# Tuning a helical minibinder against a bacterial DUF86 domain-containing protein

Target, the DUF86 domain-containing protein: MSRHARARLNDITLACDAISRYVDRADSNDEIVFDAIRLRLLEIGEAVKDLGPEMFSTEPGVPWREIARMRDHLAHRYFDTAHAVVNATARDDIPLLAAATERLLAGIDEN

Starting minibinder, 68 residues: DDDDDEEDEEILEELERIEEILEEIREKVEEQMERRGASPDLRALFIILSFFLSFVRRMIAYVRRKLQ

Folding the sequences together gives this model.
Amino acid sequence: MSRHARARLNDITLACDAISRYVDRADSNDEIVFDAIRLRLLEIGEAVKDLGPEMFSTEPGVPWREIARMRDHLAHRYFDTAHAVVNATARDDIPLLAAATERLLAGIDEN
Amino acid sequence: DDDDDEEDEEILEELERIEEILEEIREKVEEQMERRGASPDLRALFIILSFFLSFVRRMIAYVRRKLQ
């Protein structure tokens, strides 16, 4: 895994940590908090898009173009969605993503 | 109201197509991990795909409920 891939994984971890702090501090109906969570989800999507070319150049069987197109579709529609979905993602899915990303980063540091 | 339902049906069809693509891609990533070993890059991709798949499935459930 390259230094660029590590940087993008760090970006995802930092965004996840920020989302967790927003969820802990605020009422789920706070519009400023919702917008902050949505912005961080967009940042995660951009980091994933930047990972794609590097990760897939060494894995020719993985369909990078479909992944990139799909990320663009999700970014266009995903973050304009209902508060309930965004909040559920922030509360339930983000901690799992953060933990998994941290494990990957820790494995890289040990090698 | 009818326009909203038609738009929601179009969104649902797009989401269902996205779900199918994500499932196919994740299956291919799993196949590569079995064949070539689970490199950190492949493991990261599998986790990221699983995250997006979870989000898309939540969206599908939400839109389906809204249409009913």
């Amino acid at each position: 895994m390259s230094r660029h891939a590590r940087a993008r994984l760090n970006d995802i971890t930092l965004a996840c940590d920020a989302i967790s702090r927003y969820v802990d501090r605020a009422d789920s109906n706070d519009e400023i908090v919702f917008d902050a969570i949505r912005l961080r989800l967009l940042e995660i999507g951009e980091a994933v898009k930047d990972l794609g070319p590097e990760m897939f150049s060494t894995e020719p069987g993985v369909p990078w173009r479909e992944i990139a197109r799909m990320r663009d579709h999700l970014a266009h529609r995903y973050f304009d969605t209902a508060h309930a979905v965004v909040n559920a993602t922030a509360r339930d899915d983000i901690p799992l993503l953060a933990a998994a990303t941290e494990r990957l980063l820790a494995g890289i540091d040990e090698n | 109201d009818d326009d909203d339902d038609e738009e929601d049906e179009e969104i649902l069809e797009e989401l269902e197509r996205i779900e199918e693509i994500l499932e196919e891609i994740r299956e291919k990533v799993e196949e590569q991990m079995e064949r070539r070993g689970a490199s950190p890059d492949l493991r990261a991709l599998f986790i990221i795909l699983s995250f997006f798949l979870s989000f898309v499935r939540r969206m599908i459930a939400y839109v389906r409920r809204k249409l009913q």

The site was a largely helical face of the target. The binder's second helix lay along a nonpolar stretch that included target Val48, Met55, Leu74, Val85 and Leu97, with target Asp92 and Asp93 at its edge. The first helix rested against target Pro63, Met70, His73 and Arg77.

All structures here, and all calls on whether binding rose, fell or held, came from computation rather than measurement. Each candidate was compared with the parent sequence, meaning the best design up to that point.

## 1. F55L + Y62L

In the binder's second helix, Phe55 packed against target Val85 and Thr89, and Tyr62 against target Ala82 and Val85. The predicted verdict on this variant was an impaired binder.

No reliable pose emerged. Leucine keeps the hydrophobic character but lacks a ring's broad face, so coverage around target Val85 may have suffered. Neither replacement could be blamed individually.

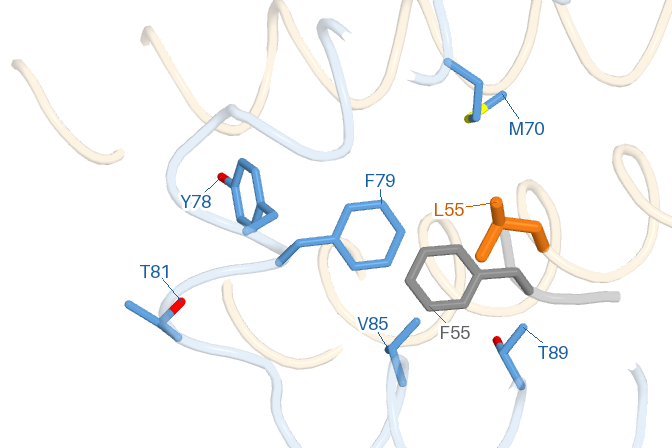
F55L near target Tyr78, Val85 and Thr89, with the old side chain gray, the new one orange and target residues blue. In every panel, a dashed line is a polar contact in that particular model; the text counts only contacts that most of the models share.

## 2. E14D + L49F

Binder Glu14, in the first helix, hydrogen-bonded to target His73 and formed a salt bridge with target Arg77. Binder Leu49, in the second, only grazed target Ile67. Per the model, the pair probably lowered affinity.

The complex could not be placed with confidence. Aspartate may have been too short to reach glutamate's partners, or phenylalanine too bulky for its spot.

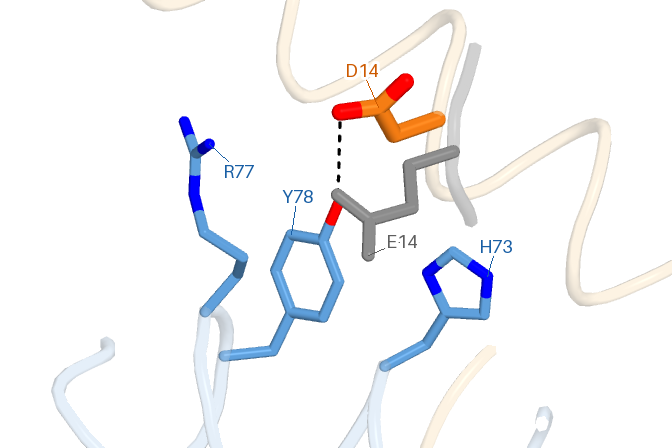
E14D beside target His73, Arg77 and Tyr78.

## 3. P40R + L49D

Binder Pro40, near the start of the second helix, lightly brushed target Met1 and Leu104, while binder Leu49 had its marginal contact with target Ile67. P40R + L49D was predicted to improve binding greatly, and this candidate became the parent sequence.

Binder Arg40 packed against target Met1 and Leu104, and binder Arg43 also settled onto that leucine. Asp49 made no consistent target contact. Arginine's long aliphatic stem plausibly reached surface that proline could not, but the replacements came together and neither earned sole credit.

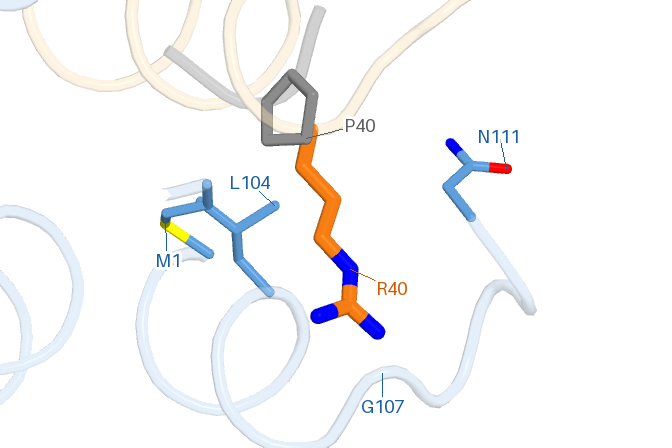
P40R with target Met1, Leu104, Gly107 and Asn111.

## 4. I47V

Ile47, in the binder's second helix, rested on target Ala100. In this binder, I47V reduced predicted binding.

Valine still touched the same alanine, so the contacts alone did not explain the drop. Being one carbon smaller, it may have filled the space less snugly.

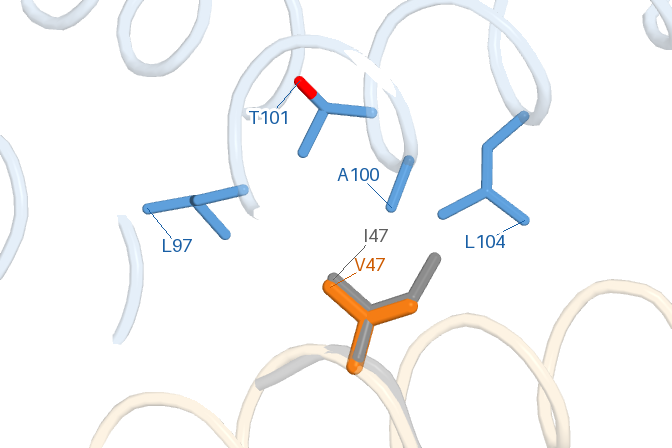
I47V among target Leu97, Ala100 and Leu104.

## 5. L45T

Leu45, also in the second helix, packed against target Met55, Glu59 and Trp64. For L45T, the computed binding verdict was unfavorable.

Threonine retained only the tryptophan contact. A short, partly polar side chain probably could not span this patch as leucine had, and threonine is also less comfortable in a helix.

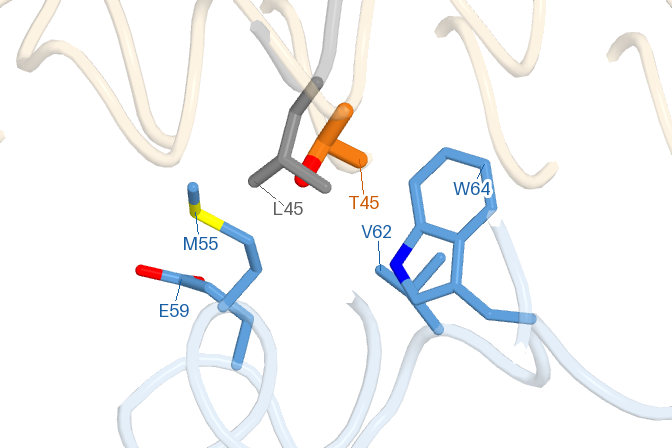
L45T near target Met55, Glu59 and Trp64.

## 6. Y62Q

Binder Tyr62 now lay against target Tyr78, Thr81, Ala82 and Val85, and hydrogen-bonded to the backbone of that threonine. The model's verdict was a roughly equivalent binder, and the parent sequence stayed.

Glutamine kept the contacts with target Ala82 and Val85, while binder Val56 picked up target Leu74. The ring and its hydrogen bond therefore looked dispensable, although the new contact elsewhere may have offset their loss.

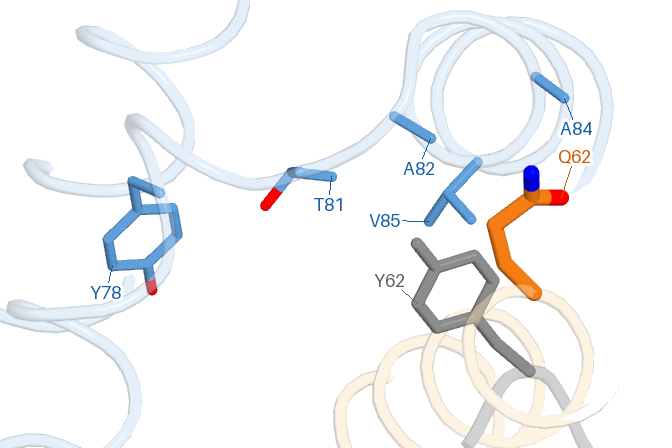
Y62Q alongside target Tyr78, Thr81, Ala82 and Val85.

## 7. R40L + S54A

Binder Arg40 packed on target Met1 and Leu104, and binder Ser54, midway along the second helix, hydrogen-bonded to target Asp93. According to the model, these replacements probably decreased affinity.

Leu40 kept arginine's partners and added target Ile108, whereas Ala54 hardly reached the aspartate. Losing the serine hydroxyl was a plausible cause, since a carboxylate at an interface benefits from a donor. The lost charge at position 40 could also have mattered.

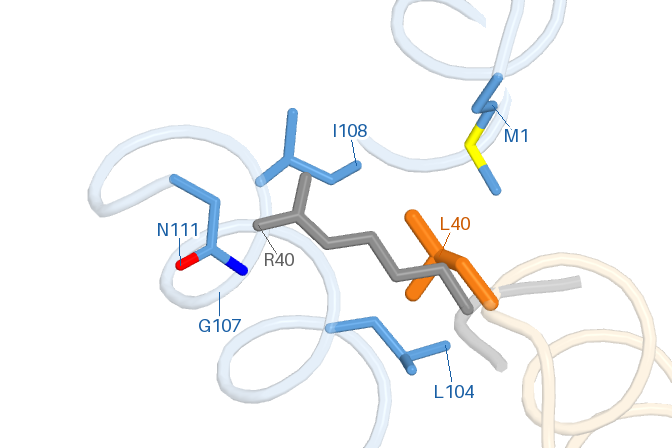
R40L with target Met1, Leu104 and Ile108.

## 8. F51W

Phe51, in the middle of the binder's second helix, nestled among target Thr89, Asp93, Ile94 and Leu97. F51W was predicted to weaken binding severely.

There was no trustworthy pose to inspect. Tryptophan's larger indole may simply have overfilled a pocket that accommodated a phenyl ring.

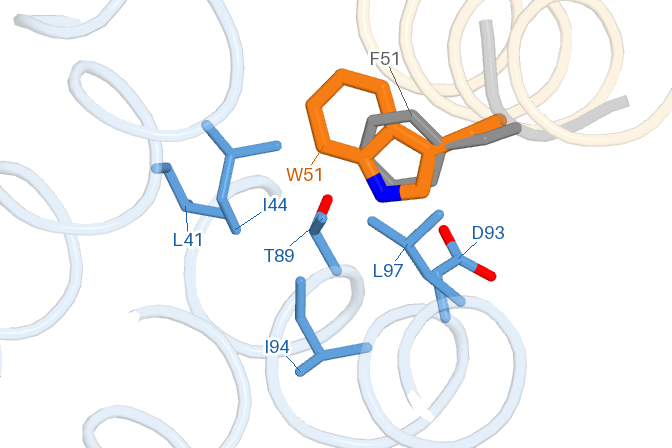
F51W among target Leu41, Thr89, Ile94 and Leu97.

## 9. F51Y

This candidate added just a hydroxyl to binder Phe51, the ring held by target Thr89, Asp93, Ile94 and Leu97. In this binder, F51Y sharply reduced modelled binding.

Again the pose was uncertain. The hydroxyl would need both room and a hydrogen-bond partner, and this mostly nonpolar pocket may have offered neither.

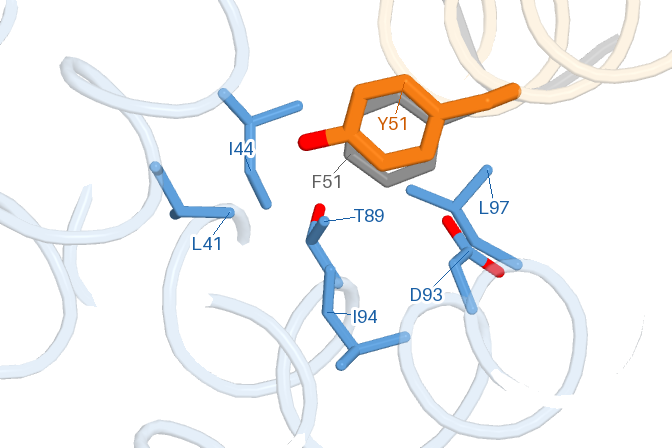
F51Y among target Leu41, Thr89, Ile94 and Leu97.

## 10. F51N

Here a small amide replaced binder Phe51 in the same pocket beside target Ile94 and Leu97. The predicted verdict for F51N was strongly unfavorable.

No dependable complex was obtained. Asparagine would likely leave a cavity while burying polar atoms. Taken together, the replacements at this position suggested that the pocket demanded both phenylalanine's size and its lack of polarity.

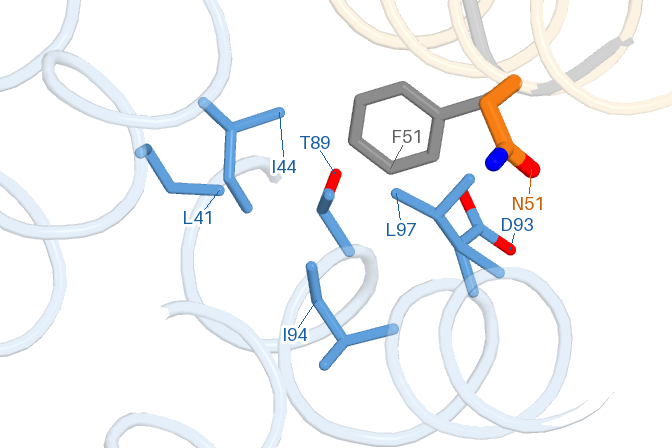
F51N, laid onto the earlier design's pose, among target Leu41, Thr89, Ile94 and Leu97.

## 11. I11D + A38I

Binder Ile11, in the first helix, packed against target His73, Arg77 and Tyr78. Binder Ala38, in the loop between the helices, had no lasting target contact. The computed verdict on this variant was an impaired binder.

Asp11 traded that packing for a salt bridge with target Arg77, and Ile38 still had no regular partner. Elsewhere, binder Lys28 hydrogen-bonded to the backbone of target Gly61, and binder Arg40 packed on target Gly107 and bonded to its backbone. These gains perhaps failed to repay the lost hydrophobic packing, though a cost from the loop replacement could not be excluded.

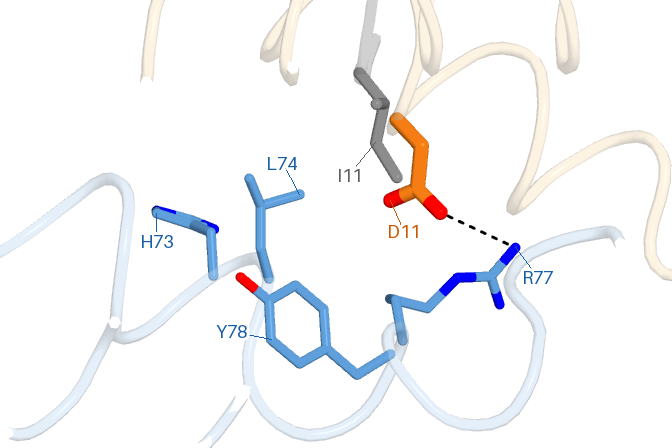
I11D next to target His73, Arg77 and Tyr78.

## 12. E14D + Y62M

In the parent sequence, Glu14 now formed a salt bridge with target Arg69. Binder Tyr62 covered target Tyr78, Thr81, Ala82 and Val85, with its hydrogen bond to the threonine's backbone. Per the model, the pair probably cut affinity substantially.

The binder had no well-defined placement. Because glutamine was tolerated at position 62 and E14D had also featured in candidate 2, the shortened acid was a reasonable suspect. It was never tested alone, however.

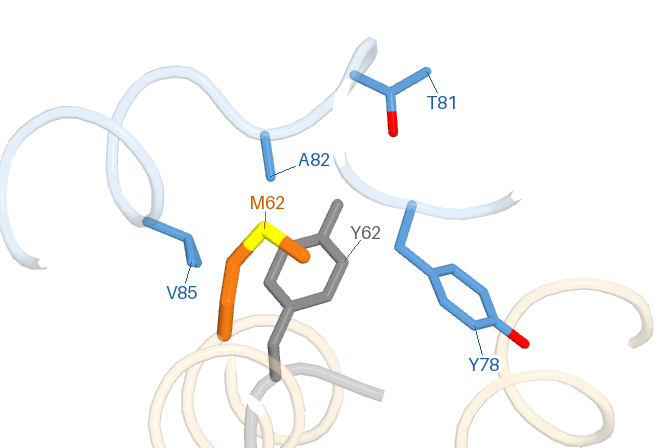
Y62M near target Tyr78, Thr81, Ala82 and Val85.

## 13. L45H

This replacement put an imidazole where binder Leu45 met target Met55, Glu59 and Trp64. L45H was expected to weaken binding markedly.

Histidine contacted target Met55 and Phe56 but left the glutamate and tryptophan. The wider interface shifted too: binder Ile18, Ile48 and Phe52 gained target Ile67, Ile12 and Gly45 respectively, while binder Ile25 lost target Pro63. As with threonine, a more polar, differently shaped side chain seemed a poor substitute for leucine.

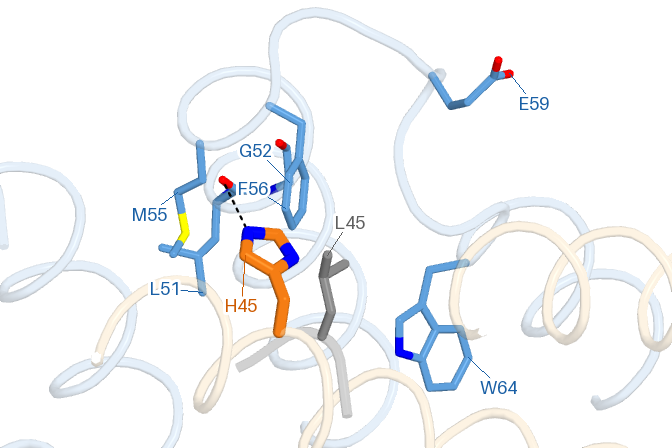
L45H with target Met55, Phe56, Glu59 and Trp64.

## 14. F52H + V56I

In the second helix, binder Phe52 packed against target Val48 and Ile67, while binder Val56 had no persistent target contact. In this binder, the pair greatly reduced predicted binding.

No convincing pose resulted. Placing a polar ring against aliphatic side chains looked the likelier problem, but crowding from the larger Ile56 remained possible.

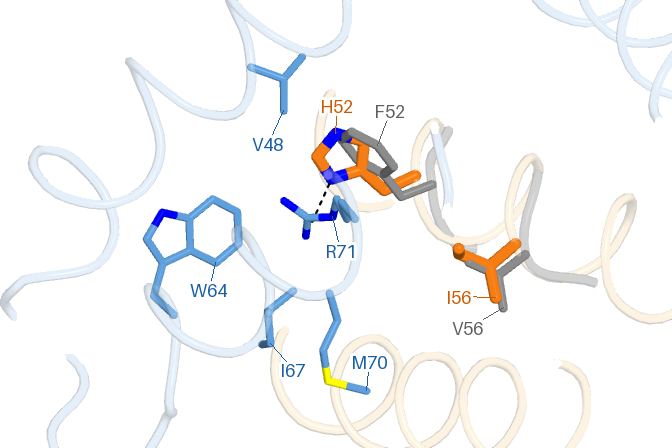
F52H + V56I near target Val48, Trp64, Ile67 and Met70.

## 15. D41A

Asp41, early in the binder's second helix, only skimmed target Met1 and Thr58. For D41A, the computed verdict was favorable, and it was carried forward into the parent sequence.

Binder Ala41 packed against target Phe56, as did binder Ala44. Swapping a carboxylate for a small, helix-friendly methyl group probably let this end of the helix sit closer. It may also have relieved repulsion from nearby target Glu59.

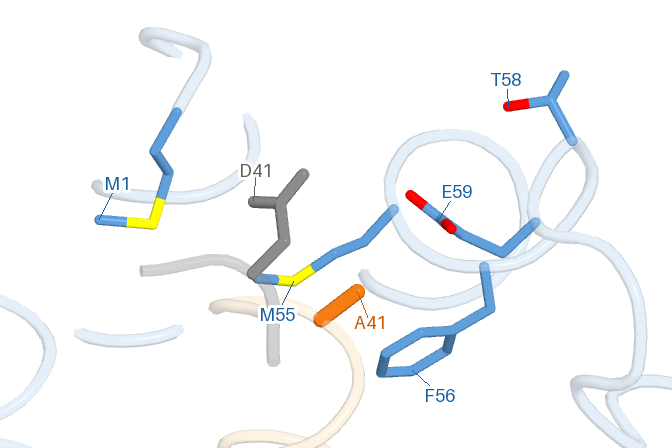
D41A beside target Met1, Phe56, Thr58 and Glu59.

## 16. A41T

The binder's newly introduced Ala41 rested on target Phe56. The model's verdict on A41T was an impaired binder.

Threonine touched target Phe56 and Glu59, but binder Ala44 lost its hold on target Met55 and Phe56. The branched side chain seemed to prop the helix away, consistent with alanine also outperforming aspartate here.

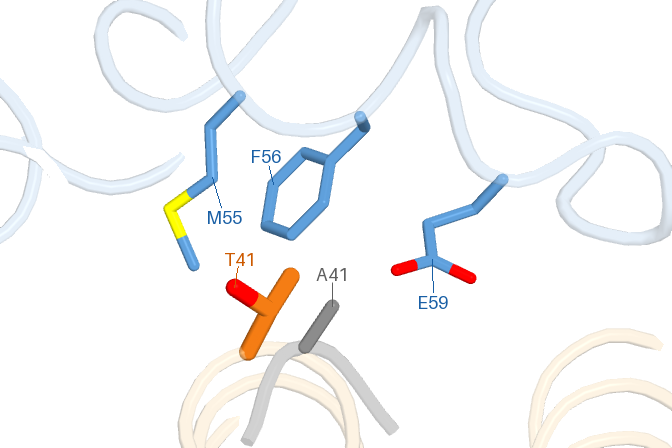
A41T near target Met55, Phe56 and Glu59.

## 17. I21E + M59N

Binder Ile21, in the first helix, packed on target Glu66 and Met70. Binder Met59, in the second, lay against target Arg77. Per the model, the pair probably boosted affinity, and both replacements were kept.

Glu21 formed a salt bridge with target Arg69 while still packing on target Met70. Asn59 only grazed target Thr81 and Val85, and binder Phe55 took up contact with target Arg77. Binder Ile25 lost target Pro63, and binder Ala44 lost target Phe56. Adding a charge pair while preserving packing was an appealing explanation, though the separate contributions were unresolved.

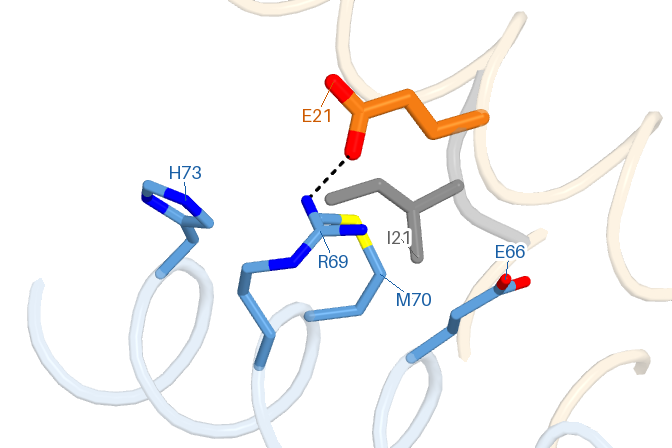
I21E with target Glu66, Arg69, Met70 and His73.

## The resulting design

Candidate 17 was the best overall, carrying I21E + P40R + D41A + L49D + M59N. It was predicted to bind far better than the starting design, with a confidently modelled interface.

Final sequence: DDDDDEEDEEILEELERIEEELEEIREKVEEQMERRGASRALRALFIIDSFFLSFVRRNIAYVRRKLQ

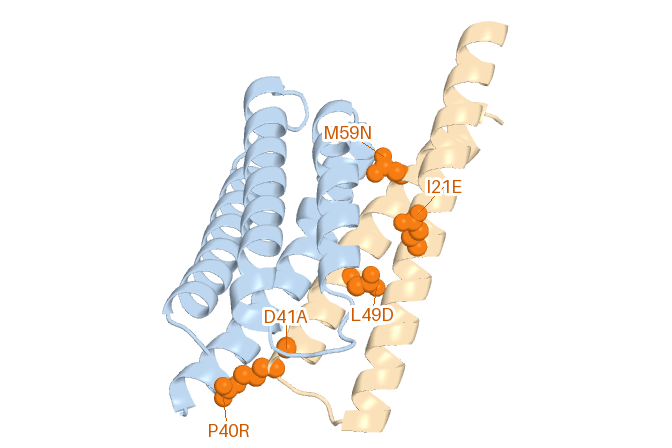
The whole final complex, with the target pale blue, the binder pale orange and side chains that differ from the start shown as orange spheres.

## What this target wants from a binder

The predictions favored a closely fitted hydrophobic core on the binder's second helix. The clearest requirement was Phe51, against target Thr89, Ile94 and Leu97, where larger or more polar side chains fared badly. Single replacements also supported leucine at binder position 45 near target Trp64, isoleucine at 47 against target Ala100, and a small alanine at 41 against target Phe56. Binder Phe52 and Phe55 extended the core across target Val48, Ile67, Leu74 and Tyr78, though their support came only from paired replacements.

Around that core, the favored design used polar side chains with suitable reach. Binder Ser54 and Arg58 engaged target Asp93, binder Arg40 reached target Met1 and Gly107, and binder Glu21 paired with target Arg69. Binder Lys28 and Arg36 formed salt bridges with target Glu66 and Glu59 respectively. Position 62 had some latitude, accepting tyrosine or glutamine.

The predictions argued against resizing the core residues, putting polar groups into their nonpolar pockets, or adding bulk at binder position 41. More tentatively, they discouraged shortening binder Glu14 or giving up the packing of binder Ile11 for a salt bridge.